Biochemist: The target is a fibronectin type III domain-containing protein from Bacillus: MKSKAVEFVTPPKAPENFQYQDLKNKSVKLTWDTVSGAQKYRVYRFSVKIAEVSNPSWSTTYLTPGTAYNFFVTAVGEGGESKQSNWIYFTAPKE

The starting antibody Fv, numbered sequentially along its heavy (H:) and light (L:) chains, is: VH: QVQLQQSDAELVKPGASVKISCKASGYTYTHYAIHWVKQKPEQGLEWIGYISLEFGDTKYNEKFKGKATLTADKSSSTAYMQLNSLTSEDSAVYFCKMDEYLYWGQGTTLTVSS VL: DIVMTQSQKFMSTSLGNRVSVTCKASQNIHKFLAWFQQKPGQSPKTLIYSASNRHSGVPDRFTGSGSGTDFTLTINNVQSEDLAEYFCQQILSAPYTFGGGTKLEIK

Computed backbone of the complex, before any changes:
Amino acid sequence: MKSKAVEFVTPPKAPENFQYQDLKNKSVKLTWDTVSGAQKYRVYRFSVKIAEVSNPSWSTTYLTPGTAYNFFVTAVGEGGESKQSNWIYFTAPKE
Amino acid sequence: QVQLQQSDAELVKPGASVKISCKASGYTYTHYAIHWVKQKPEQGLEWIGYISLEFGDTKYNEKFKGKATLTADKSSSTAYMQLNSLTSEDSAVYFCKMDEYLYWGQGTTLTVSS
Amino acid sequence: DIVMTQSQKFMSTSLGNRVSVTCKASQNIHKFLAWFQQKPGQSPKTLIYSASNRHSGVPDRFTGSGSGTDFTLTINNVQSEDLAEYFCQQILSAPYTFGGGTKLEIK
């Protein structure tokens, strides 16, 4: 007797509405929509994971003025890591 | 100000292993990785991989998987790169650098004598 | 992998001249490119980040331009201390590849 094990290893959906706000020369707030099934989110800067957070937001006061940044986020749940969100791009003001 | 201080030059025999250190100071913590770069004379620069000091996460250039192992000690703000099964092709200057702050260590010269 | 190409391996110029070092990416990297200067026997020094921003302490005769796939480092009024190798690096995604370098000679 042969059983087909069907394991629902389905990652969460990619985060949507990933955006930045309150951008200043050294600080920014990033936000995105809550993802069903997510246990945490991963924040990537220059494609390097720099944070894991439980809420759909992340903030920093450690931007380098004048620098162009890129970010994306992923959701992590029982089925693993989602695809990337939209990418966001911004340049921190010099002052 | 950020400083990256690397360990001293190494002279080793083929087949040995070596561990190069990179100590970061003058930083405010948590948001960066330490990257490692290889430079051979006349062959340019190759990115080896990075390690997150906060998370211990690593990523490797496929060319260096199995050759390099990256570790970190968060309490001392020190990253390490171990190079295994050394051959003359591993003779190079190895740099660490900090991603967001664009700072380079002074380099560690590795000579593998045959 | 994103391939970074510096087609000029060597360049020669005279004091006071203007030179341009080029770097081409095999795919769109937006503005996520840095330029480094390396003098003989020294570690690299960051000149330009985010394609066009001068790093602290870099003379304003160094300028970076471009976005997408075509990037240029321009050195105006070349000085004797500019004798070095210049290379680019994309910082968009791993592996964070470098250009092959351009050695500048000053006659």

Structural biologist: All structures and effects on binding here are computed, not measured.

Biochemist: What does H:Y50→G do?

Structural biologist: Computed binding goes down. This CDR-H2 tyrosine rests against the target's V48, whereas glycine makes no lasting contact. The antibody shifts, and the light chain loses packing on target A68 and W87, so the ring probably helps seat the binder.

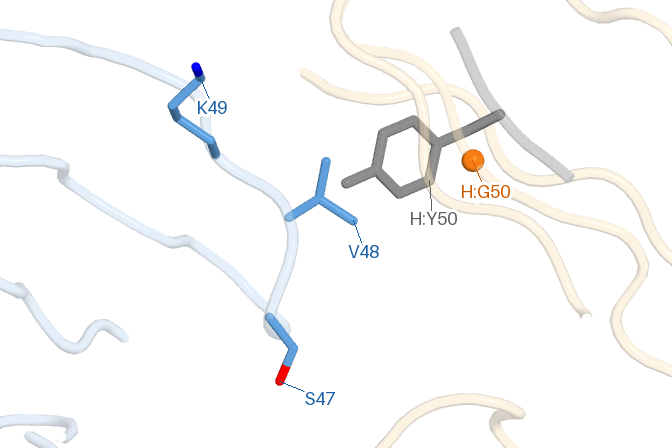
H:Y50→G near target S47, V48 and K49, with the old side chain gray, the new residue orange and the target blue. Only one of the repeated predictions is pictured each time, with dashes for its possible hydrogen bonds; only those that persist from model to model count as bonds in the text.

Biochemist: And H:E54→D, in the same loop?

Structural biologist: Predicted binding is about the same. Neither acid steadily touches the target, so shortening the side chain seems to matter little. The starting design remains the incumbent.

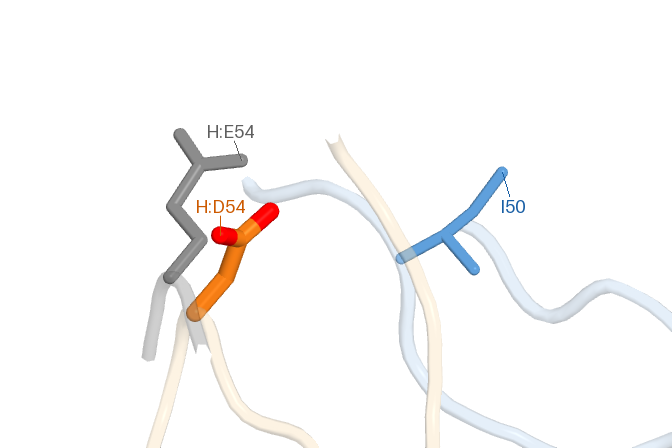
H:E54→D beside target I50.

Biochemist: What about L:F32→L/L:L92→Y?

Structural biologist: That is a poorer predicted binder. In CDR-L1, L:F32 lies against a largely aromatic target patch of F46, A68, Y69, N70 and Y89; leucine reaches only N70 and W87. In CDR-L3, L:Y92 still meets target W87 but loses the backbone hydrogen bond to S47. Either mutation could be responsible.

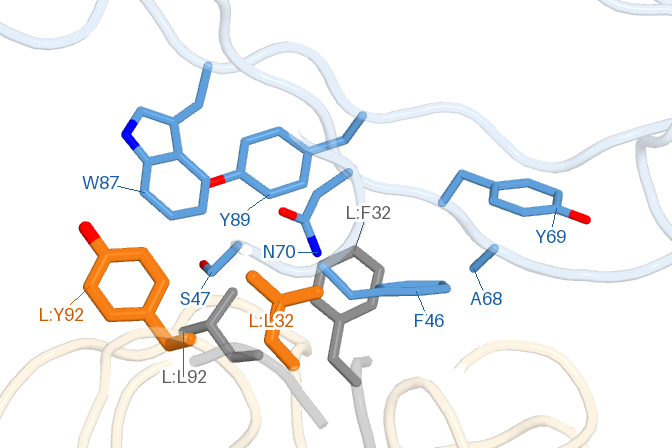
L:F32→L/L:L92→Y among target F46, S47, N70, W87 and Y89.

Biochemist: How does H:I34→M fare?

Structural biologist: It is predicted to bind more tightly and becomes the incumbent. Neither side chain at this CDR-H1 position has a stable contact with the target, so the contacts don't explain the gain.

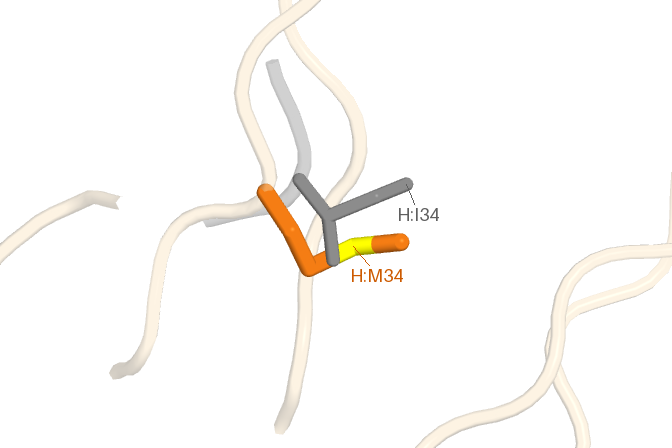
H:I34→M, with no target residue close enough to draw.

Biochemist: What comes of H:H31→D/L:S93→Y?

Structural biologist: Computed binding goes up, and both mutations are carried forward. In CDR-H1, aspartate keeps the backbone hydrogen bond to target R45 and adds a salt bridge to its positive side chain, while a hydrogen bond to target I50's backbone gives way to packing. L:S93 only grazes target S47, but tyrosine lies against W87, one aromatic on another. Both changes look helpful, though this step cannot separate them, and light-chain hydrogen bonds to target S47 and F46 are lost.

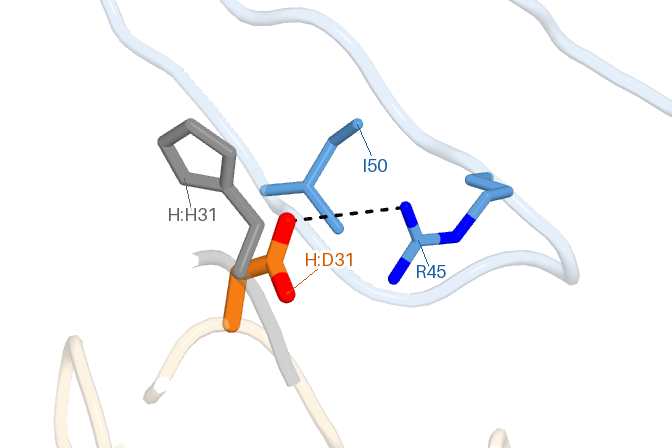
H:H31→D with target R45 and I50.

Biochemist: And H:Y29→L/L:F32→Y?

Structural biologist: The pair is far less likely to bind, by the model. In the incumbent, H:Y29 in CDR-H1 has no persistent target contact, while L:F32 occupies the aromatic patch. The variant cannot be placed reliably on the target, so there are no new contacts to interpret.

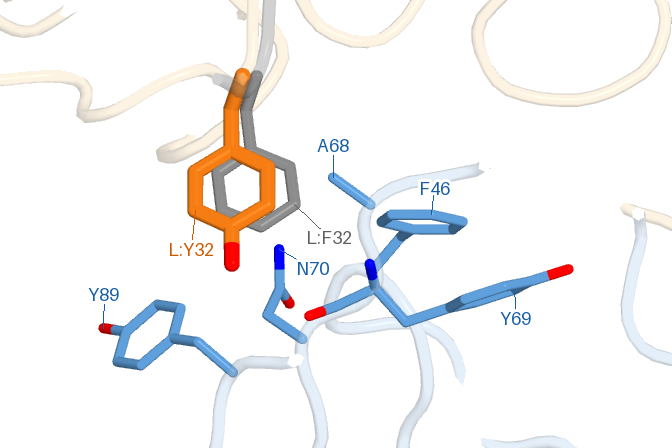
L:F32→Y laid onto the earlier pose, among target F46, A68, Y69, N70 and Y89.

Biochemist: What happens with L:F32→L/L:S50→I?

Structural biologist: Computed binding drops sharply. L:L32 again touches only target N70 and W87. In CDR-L2, isoleucine spreads over target F46, A68, Y69 and Y89, but lacks the hydroxyl with which serine can bond to A68's backbone. The binder also moves. Covering the patch from another position apparently cannot replace the original arrangement.

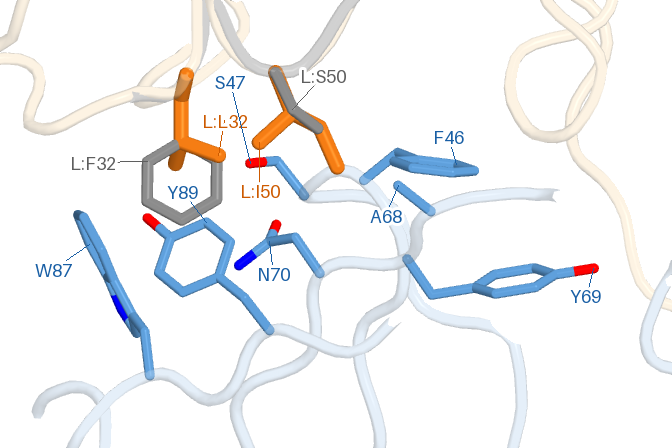
L:F32→L/L:S50→I near target F46, A68, N70 and W87, with the old binder laid onto the new pose.

Biochemist: What about L:F32→W?

Structural biologist: It is expected to be a much weaker binder. No trustworthy pose emerges, so I can only infer that the double ring is too bulky for the space phenylalanine fills by target F46 and Y89.

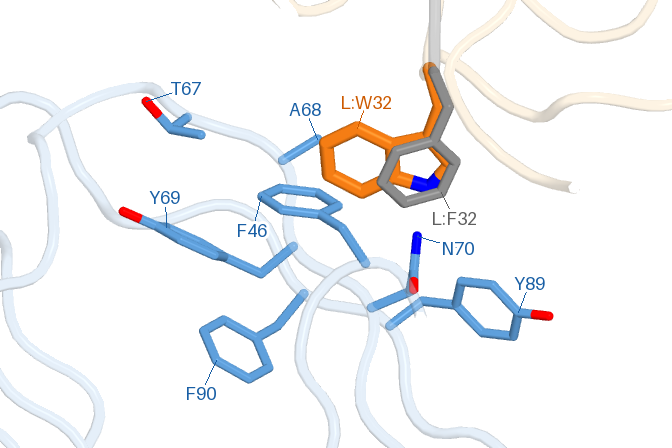
L:F32→W laid onto the earlier pose, near target F46, Y69, N70 and Y89.

Biochemist: And the step L:Y49→Q/L:N53→Q?

Structural biologist: Computed binding holds about level, so the incumbent stays. Framework residue L:Y49 leans on target T67, and glutamine hydrogen-bonds to it instead. In CDR-L2, L:Q53 stays against target G66 but gives up asparagine's hydrogen bonds to the G66 backbone and K94. The gains and losses may offset each other.

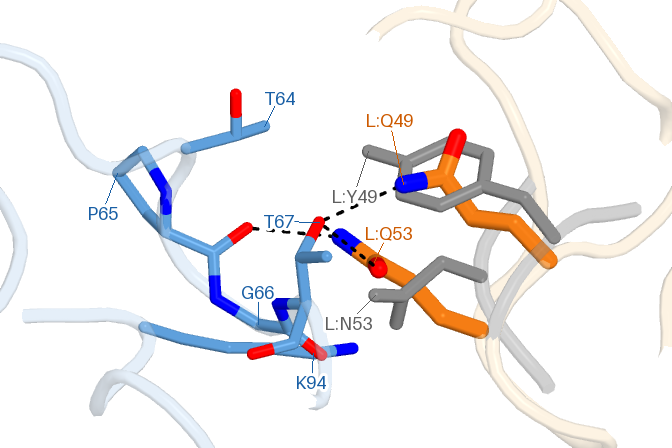
L:Y49→Q/L:N53→Q with target G66, T67 and K94.

Biochemist: What does L:H30→N do?

Structural biologist: It is about as good a predicted binder, and is not kept. This CDR-L1 histidine sits against target Y89, which asparagine merely brushes, so that ring contact appears dispensable.

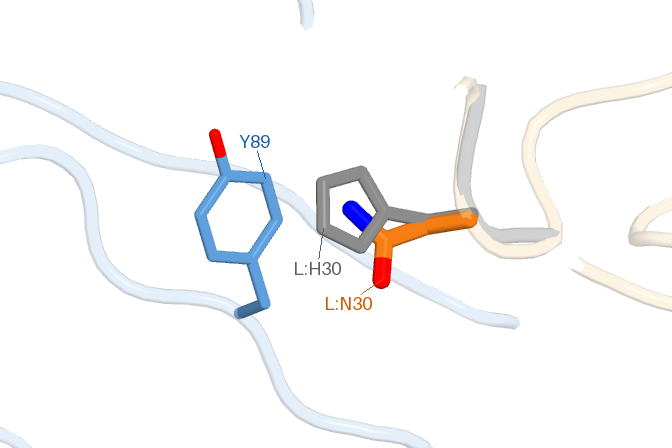
L:H30→N beside target Y89.

Biochemist: How about H:F55→I?

Structural biologist: It is predicted to bind more weakly. The CDR-H2 phenylalanine spans target K49, I50, A51 and E52 along a strand, while isoleucine covers only K49 and I50. Elsewhere, H:S52 gains a hydrogen bond to target K49's backbone, and H:A33 loses touch with V48. A broad, flat ring probably suits this strand better than a short, branched chain.

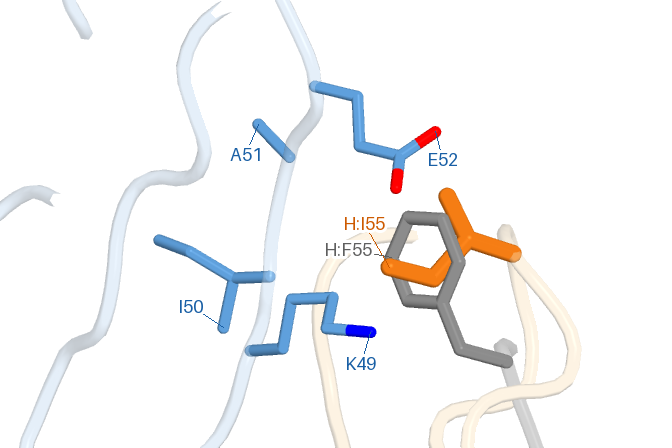
H:F55→I along target K49, I50, A51 and E52.

Biochemist: And L:F32→T?

Structural biologist: Computed binding goes down. Of phenylalanine's target partners, the small, polar threonine retains only F46. CDR-L3 picks up contacts with target F46 and S47, but these seem not to make up for the uncovered patch.

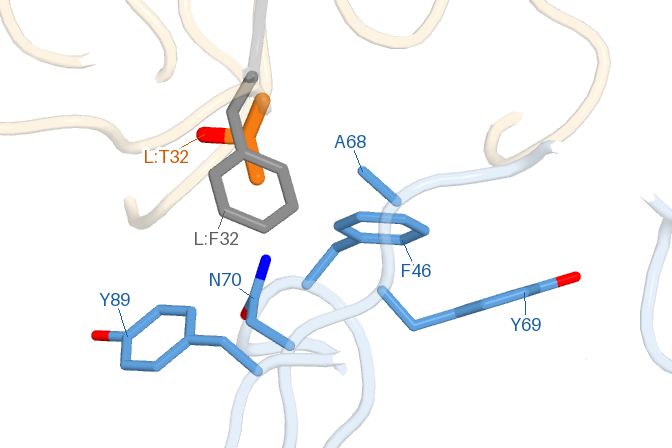
L:F32→T among target F46, A68, Y69, N70 and Y89.

Biochemist: What about L:F32→Y alone?

Structural biologist: That is a far poorer predicted binder. Tyrosine keeps target F46, N70 and Y89 but loses A68 and Y69, and L:N53's hydrogen bond to target K94 disappears. The site may have no room or partner for the added hydroxyl. This mutation would also be enough to explain the drop when it is paired with H:Y29→L.

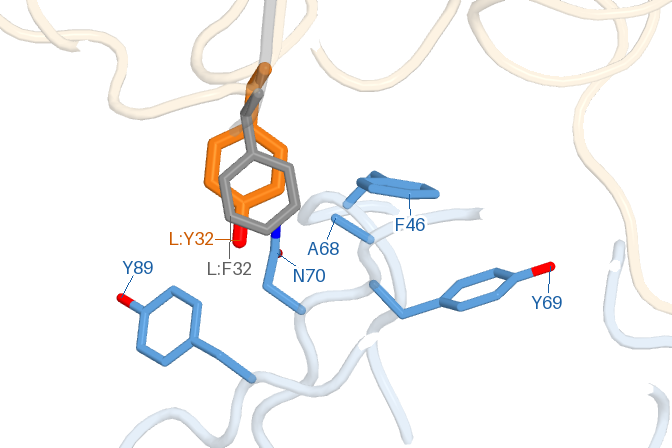
L:F32→Y among target F46, A68, Y69, N70 and Y89.

Biochemist: How does L:N53→D fare?

Structural biologist: By the model, it is much less likely to bind. Asparagine's amide hydrogen-bonds to target K94 and the backbone of G66. Aspartate loses both bonds and rests on target A68 in a shifted pose. It cannot donate a hydrogen bond to a backbone carbonyl, which may matter, but the variant with L:Q53 loses those bonds at little apparent cost. The negative charge is therefore the likelier problem.

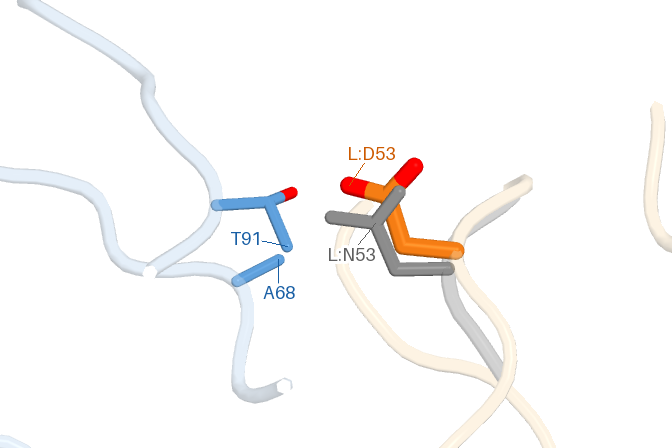
L:N53→D near target A68 and T91, with the old binder laid onto the new pose.

Biochemist: What comes of H:Y29→L/H:D31→H?

Structural biologist: Predicted binding hardly changes, and the incumbent stands. Neither H:Y29 nor H:L29 holds a steady target contact here. The restored histidine keeps the backbone hydrogen bond to target R45 without the salt bridge or I50 packing, while L:Y96 regains its bond to target F46's backbone. This hints that L:Y93 matters more than H:D31 in their shared gain, though no step isolates it.

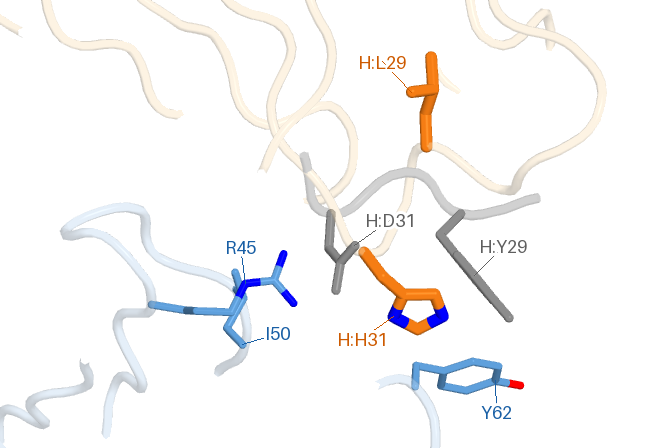
H:Y29→L/H:D31→H with target R45, I50 and Y62.

Biochemist: And L:H30→R?

Structural biologist: It is expected to be a stronger binder and becomes the incumbent. Like histidine, arginine lies against target Y89. Its long, positively charged side chain may suit that aromatic ring better, but the unchanged contact doesn't establish why.

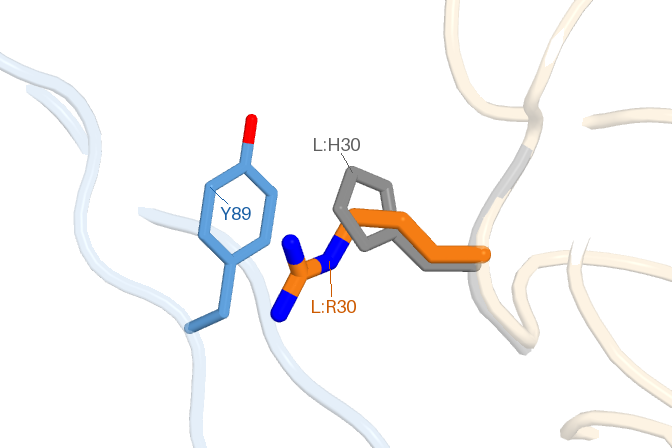
L:H30→R beside target Y89.

Biochemist: Which design is best overall?

Structural biologist: The one carrying H:H31→D/H:I34→M/L:H30→R/L:S93→Y, which has a confidently modelled interface and is predicted to bind far more tightly than the start: VH: QVQLQQSDAELVKPGASVKISCKASGYTYTDYAMHWVKQKPEQGLEWIGYISLEFGDTKYNEKFKGKATLTADKSSSTAYMQLNSLTSEDSAVYFCKMDEYLYWGQGTTLTVSS VL: DIVMTQSQKFMSTSLGNRVSVTCKASQNIRKFLAWFQQKPGQSPKTLIYSASNRHSGVPDRFTGSGSGTDFTLTINNVQSEDLAEYFCQQILYAPYTFGGGTKLEIK

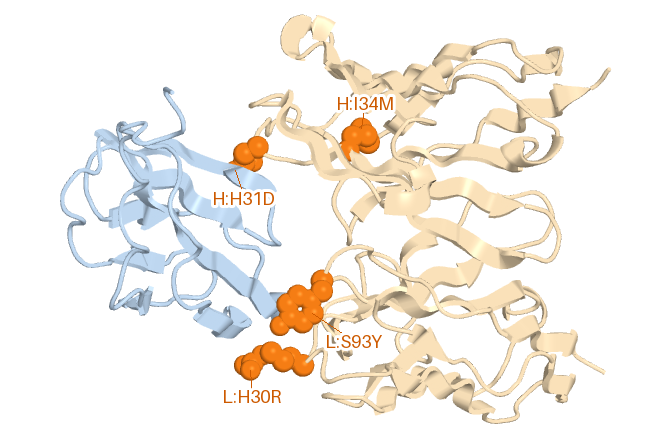
The final complex, with the target pale blue, the binder pale orange and side chains that differ from the start as orange spheres.

Biochemist: So what does this target want from a binder?

Structural biologist: The predictions favor L:F32 on the target patch around F46 and Y89, with aromatic rings also at H:Y50, against target V48, and H:F55, along the strand from K49 to E52. They favor a neutral amide at L:N53 beside target G66, L:R30 on target Y89, and H:M34 despite its lack of steady contact.

L:Y93 on target W87 and H:D31 at target R45 are favored as a pair, although that salt bridge looks optional. L:S50's hydrogen bond to target A68 and H:D57's salt bridge to target K49 persist, but neither position is tested alone.

The predictions argue against removing those heavy-chain rings, putting an acid in place of L:N53, or replacing L:F32, where every variant tried lowers computed binding, even one that adds only a hydroxyl.